# Minibinder mutations against a bacterial DUF4399 domain-containing protein

Target, a bacterial DUF4399 domain-containing protein: MKKILFPLIALGLVMPAVAEDKVPRTPSPKGAQVRIITPKNGKTVKGPVRVVFGLKGMGVCPAGLVLPDGKPKENTGHHHLLVDTEKLPSMSLPMVASDKLIHFGGGQTEHTLNLPPGKHTLQLVFADFAHIAHNPPVVSKKITITVEAKAKKK

Starting binder: DKRIDELFERVEKGEDLEEILKELLEVAPDEWREMIEAQLKLYEKEKRDDVLRAFFEYLKQIYEKEKKQ

The two are predicted to dock like this:
């Protein structure tokens, strides 16, 4: 049983078969998509901005849930909304909530923003039970909207 | 690693998850360090025990699989 000598050298050259020296990320299926249903890119909005989240090829699961074996529910996650964010956050680490990054960890599919007048960008990222983007990432196109200064009469 | 095994046992016993995560940071593989630090930062911001517990359960199943390899 000496046939292993050559394969052992090959196995010793690379990391273990999984090659996951890091914490593995939750997979996403082919064809998974998120999108901003409303508002449309380029729209001018009066007052509060109602943002409706779309999802294709995946289901919604709240944050903080894994199956009894510690694995996330396959092909699920929840939306995260980026506001006025030039660069995507890390796709391999948890997205931390801020005034520009909103978690929808209850599985919410819409949100109303109060934004100051002017141009704003919106983008969605789908993420797993721990707010980590799936692999491959499921990210919407970035849209730009204009919020009107409608209440100037004060 | 027996120290890591003991930390996961403390999670099952319902001990303070933030304390356990800080201790894990000291003994975990270097490859996990950035993720553990990020989970601490997330917990400081949102204070969600359910998210952190789910992360421990996820990490435990990965650790057990790697330990057998």

All structures and outcomes here are in silico predictions, reflecting a model's assessment of binding rather than measurements.

## Binder helices 3 and 4 around target V23 and P94

The first mutant is E31Q/E34T/Y58T, with the starting binder as the reference. Binder E31 rests against target D21, and E34 against target L93. On helix 4, Y58 touches target V23, P72 and F129 and hydrogen-bonds to the P24 backbone. The mutant scores far below the reference. The model cannot place it with confidence, so its contacts are unknown. Shrinking the well-connected tyrosine is a plausible cause, though either glutamate change could contribute.

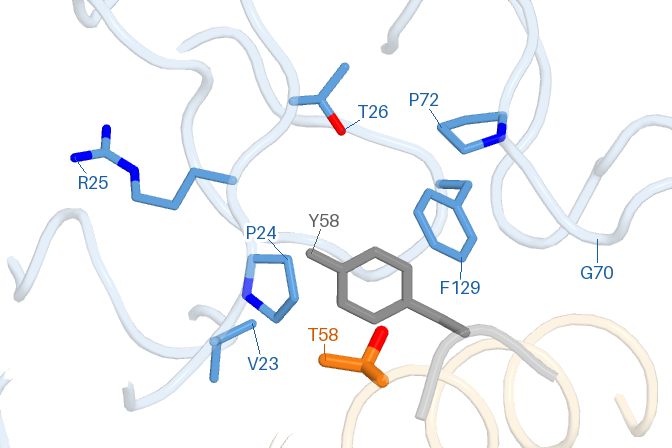
Y58T near target V23, P24, P72 and F129, with the old side chain in gray, the new one in orange and target residues in blue. Throughout, dashed lines are the polar contacts of just the one model drawn; the description keeps to bonds found in a majority of the models.

Next is P29S/M35L/E57F. Binder M35 lies among target V23, L93, P94 and I132, E57 grazes target V66 and G70, and P29 has no steady partner. This mutant falls far below the reference. In a shifted pose, L35 keeps only target P94, F57 meets target V66, and S29 brushes target V14. Binder E46 also loses its hydrogen bond to target H131, suggesting a disturbance that spreads beyond the mutated sites.

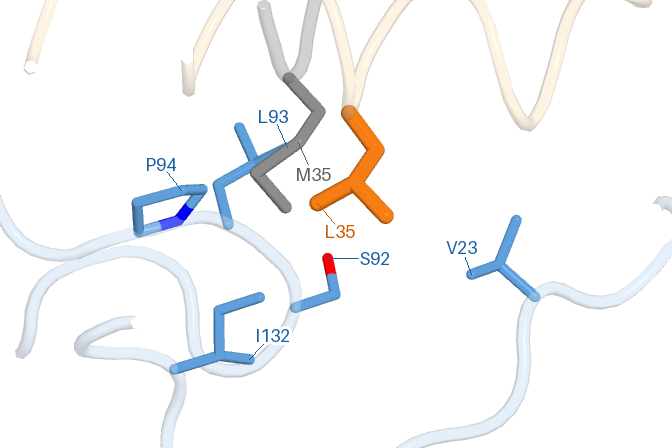
M35L beside target V23, L93, P94 and I132.

M35A/Q61N/K65E changes the same methionine, along with binder Q61, which lies against target G70 and K71, and K65, which makes no lasting contact. It lands far below the reference. A35 retains only target V23, N61 just skims target D69 through K71, and E65 stays free. Reduced packing at 35 or 61 may be responsible, but other contacts change too.

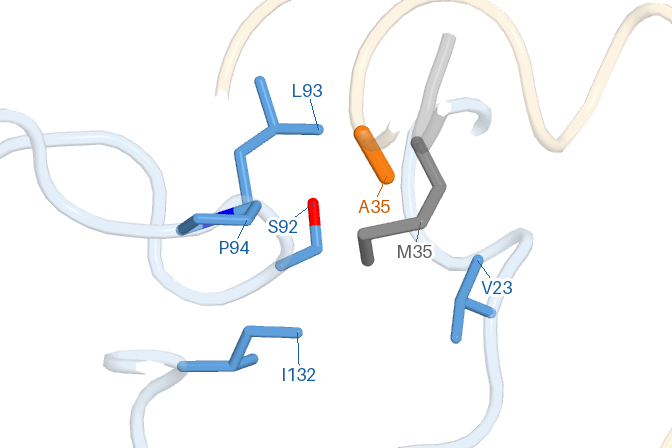
M35A with target V23, L93, P94 and I132.

In Q39M/Q61N, two binder glutamines change: Q39, against target P94, and Q61, against target G70 and K71. The result is far below the reference. M39 still touches target P94, while N61 hardly reaches target D69 and K71. Asparagine is one carbon shorter than glutamine and may be too short for this loop, although Q61N is never tested alone.

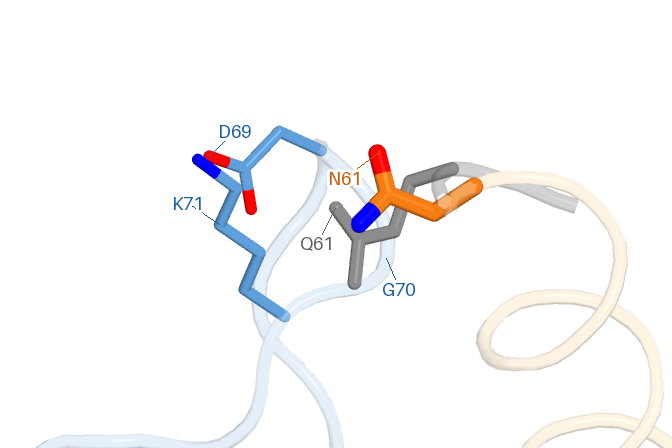
Q61N next to target D69, G70 and K71.

## The target loop around V96

L42N replaces a helix 3 leucine that sits against target V96 and H131. It scores above the reference and takes its place. N42 hydrogen-bonds to the backbone of target M95 and A97 and rests on target H103. As the pose shifts, binder Q39 gains a bond to the target A130 backbone, and binder K41 and K45 meet target V96 and A97, respectively. Some packing on target D21, V23 and L93 is lost. The likely benefit is that an amide can pair with exposed backbone groups, which leucine cannot do.

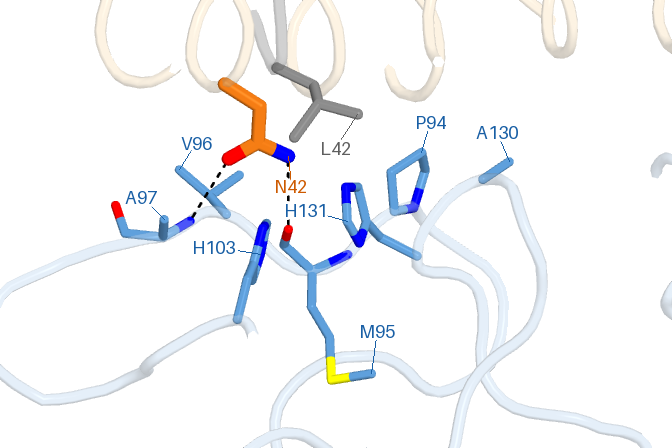
L42N among target M95, V96, A97, H103 and H131.

## Binder helix 4 along target A63 to K71

Y58M/Q61R alters two helix 4 residues. In the current pose, Y58 touches target V23 and F129 and bonds to the P24 backbone, while Q61 bonds to the target G70 backbone. The pair comes out above the reference, and both mutations are carried forward. M58 keeps contact with target F129, and R61 preserves the G70 bond while adding packing against target K71. Arginine's reach may suit this loop, and methionine appears to be an adequate partner for the phenylalanine ring. Their contributions cannot be separated.

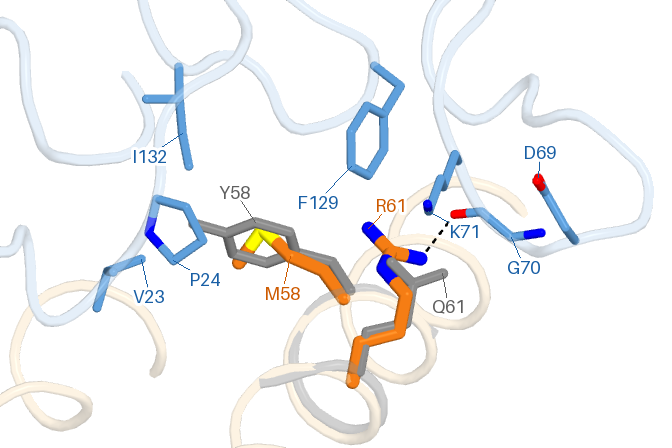
Y58M and Q61R with target V23, P24, G70, K71 and F129.

D50T changes a binder aspartate that lies against target G64. It scores about level with the reference and is not kept. T50 only grazes target A63 and G64, and binder R48 loses its hydrogen bonds to the target A63 and G105 backbone. These contacts therefore seem to contribute little.

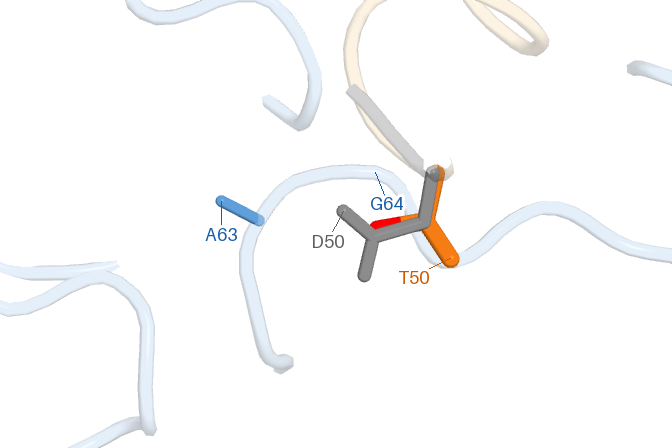
D50T beside target A63 and G64.

## Binder helix 3 and the contacts flanking it

A38L/K45F puts hydrophobic bulk where binder A38 touches target P94 and K45 touches target A97. The mutant scores below the reference. L38 spreads over target L93, P94 and V96, and F45 stays on target A97. Binder E46 gains a bond to target H131, but N42 leaves target H103. The added bulk may unsettle the fit around N42.

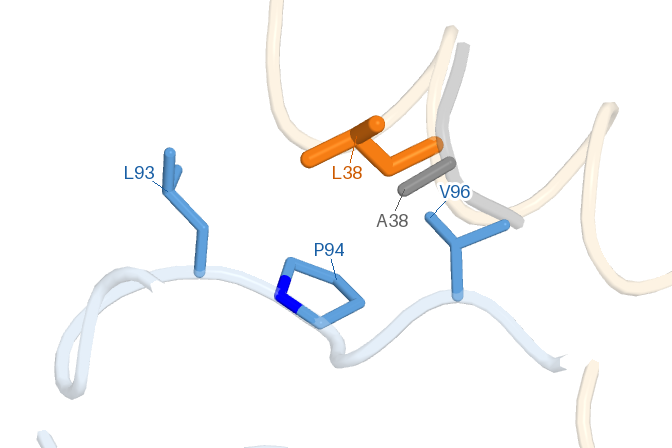
A38L against target L93, P94 and V96.

In W32M/R48M/R61D, binder W32 starts without a steady partner, R48 bonds to the backbone of target A63 and G105, and R61 engages target G70 and K71. This combination comes in below the reference. The pose shifts, M32 finds target V23, and binder E66 forms a salt bridge with target K22. However, M48 scarcely reaches target A63, and D61 has no steady contact. Since D50T sheds the R48 bonds at no clear cost, the short, acidic D61 is the likelier cause.

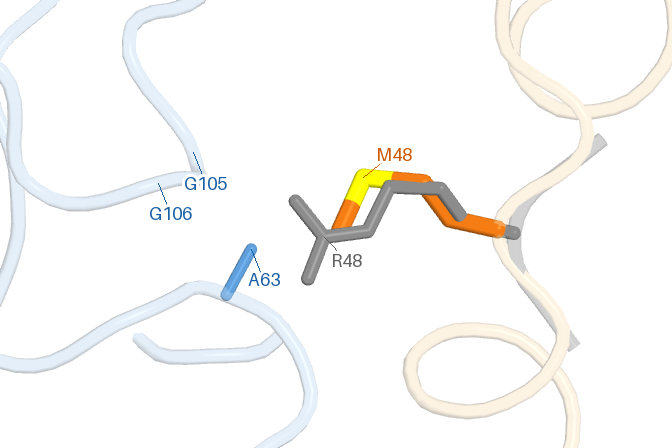
R48M near target A63, G105 and G106.

E34W/M35W/K45Y places three aromatics on helix 3, where E34 touches target L93, M35 target V23 and P94, and K45 target A97. It scores far below the reference. W34 reaches target M15, P16 and L93, W35 meets target K22 and V23, and Y45 covers target A97 and S98. The binder shifts, and its A54 and I62 lose target V66 and V23, respectively. The large rings may win local contacts at the expense of the overall fit.

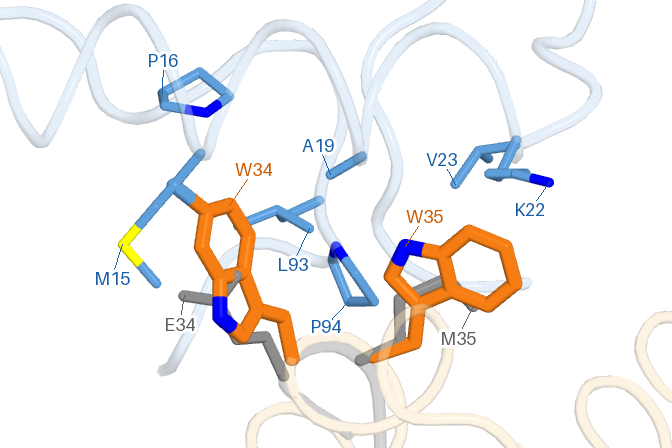
E34W and M35W near target M15, P16, K22, V23 and L93, with the old binder overlaid on the new pose.

E34D/Q39H shortens the binder glutamate on target L93 and replaces the glutamine that touches target P94 and bonds to the A130 backbone. The outcome is far below the reference. D34 keeps target L93. H39 touches target P94 and A130 without the hydrogen bond, and binder N42 loses target H103. Taken with Q39M, this suggests that glutamine fits position 39 particularly well, though neither replacement is isolated.

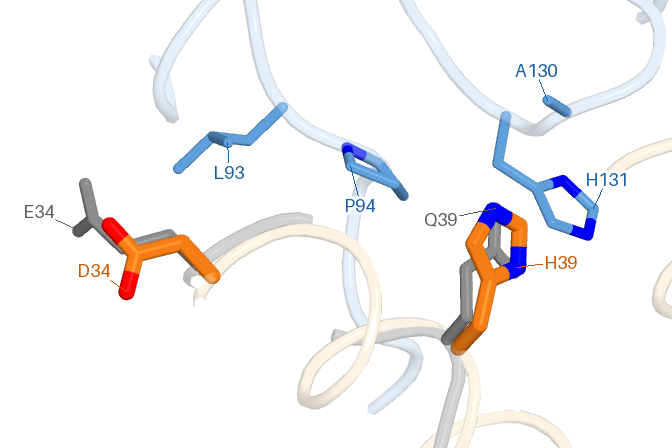
E34D and Q39H with target L93, P94, A130 and H131.

M35A/K45R/E66R spans both helices. Binder M35 lies on target V23 and P94, K45 touches target A97, and E66 brushes target K22. Scoring above the reference, this mutant replaces it. A35 keeps target P94, R45 lies along target A97 and S98 and forms a salt bridge with D99, and R66 forms another with target D21. Binder P29 and W32 also engage D21, although binder E31 now brings a like charge close to it.

The salt bridges plausibly explain the gain, but no mutation is isolated. M35A also appears in an earlier mutant that falls far below its reference, so alanine may simply be tolerated in this setting.

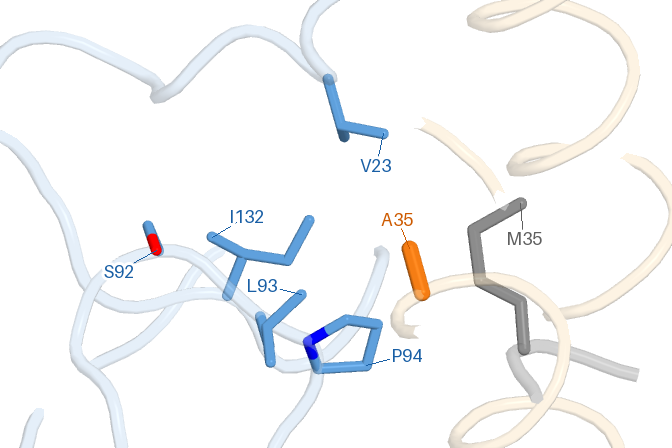
M35A near target V23, L93, P94 and I132.

## Binder positions 25, 33, 41 and 68

L25H/K41M changes binder L25, on helix 2 with no steady target contact, and K41, which rests on target V96. It scores about the same as the reference, which stays. H25 remains free and M41 keeps target V96, while binder P29 loses target D21. Methionine probably offers much the same surface as the hydrocarbon stem of lysine.

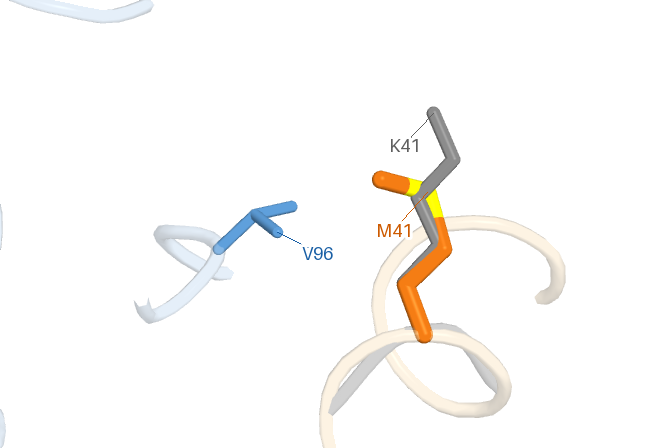
K41M beside target V96.

K41M/K68A combines that change at target V96 with one at binder K68, a helix 4 residue without a partner. The mutant is roughly even with the reference and is set aside. M41 again touches target V96, and A68 makes no steady contact. Binder Q69 loses its hydrogen bond to target E20. Neither lysine's charge appears necessary.

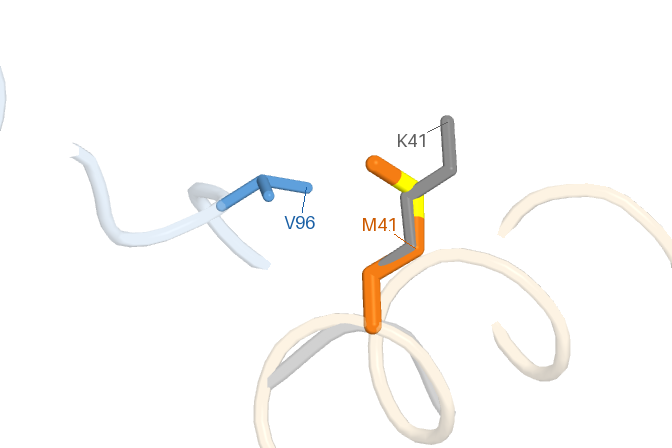
K41M against target V96.

L25H alone replaces the helix 2 leucine that lies off the interface. It scores on a par with the reference and is not adopted. H25 finds no partner, and the bond from binder Q69 to target E20 again disappears without evident cost.

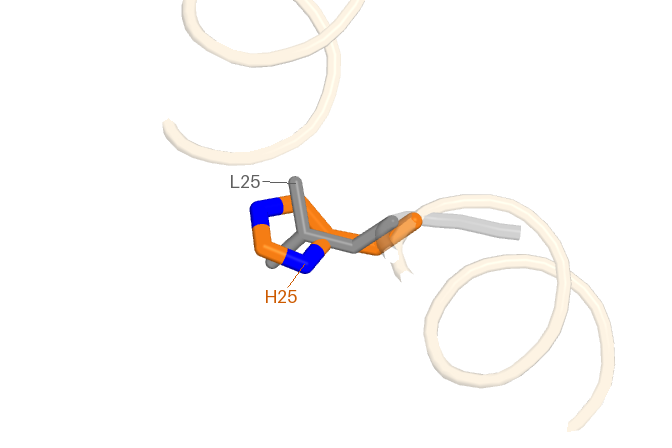
L25H, with no target residue near enough to draw.

R33K swaps one basic residue for another at a helix 3 site lacking steady target contact. The mutant scores about level, leaving the reference unchanged. K33 also has no partner, which probably explains the result.

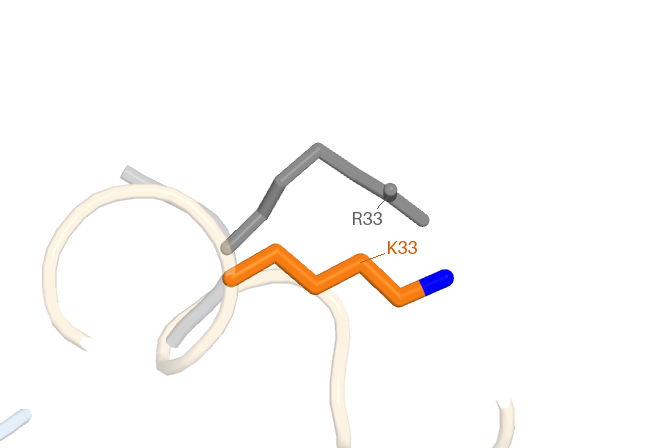
R33K, with no target residue within drawing range.

## The whole interface

The best design carries M35A/L42N/K45R/Y58M/Q61R/E66R. It scores far above the starting binder, and its interface is predicted with confidence.

Final binder: DKRIDELFERVEKGEDLEEILKELLEVAPDEWREAIEAQLKNYEREKRDDVLRAFFEMLKRIYEKRKKQ

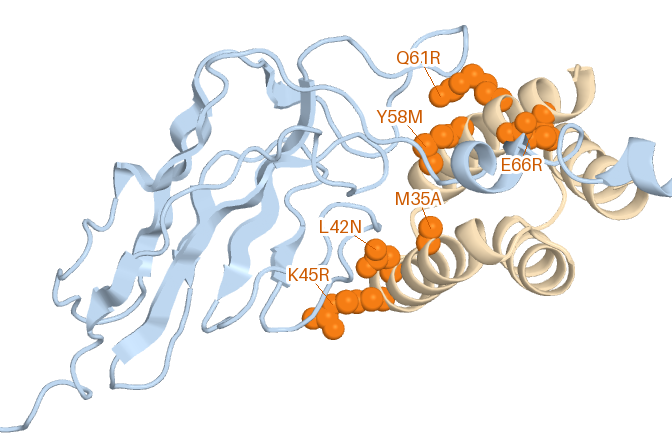
The final complex, with the target in pale blue, the binder in pale orange and side chains that differ from the start as orange spheres.

The predictions favor a binder that offers hydrogen bonds to the backbone of the target's loops. The clearest case is asparagine at binder position 42, facing target M95 and A97, the only gain traced to a single mutation. Combined mutants also support glutamine at 39 for target A130 and a long donor such as arginine at 61 for target G70. Arginines at 45 and 66 appear to suit the acidic target residues D99 and D21.

Moderate packing seems sufficient elsewhere: alanines at binder 35 and 38 on target P94, lysine or methionine at 41 on target V96, and A54 and M58 on target F129. Binder E34 is best left on target L93, since every mutant that changes it scores far below its reference. Binder positions 25, 33, 50 and 68 tolerate the changes tried.

The predictions disfavor mutants that load helix 3 with bulky hydrophobic or aromatic side chains, replace Q39, or put short polar residues at 58 or 61, although each of these warnings rests on mutations made in combination.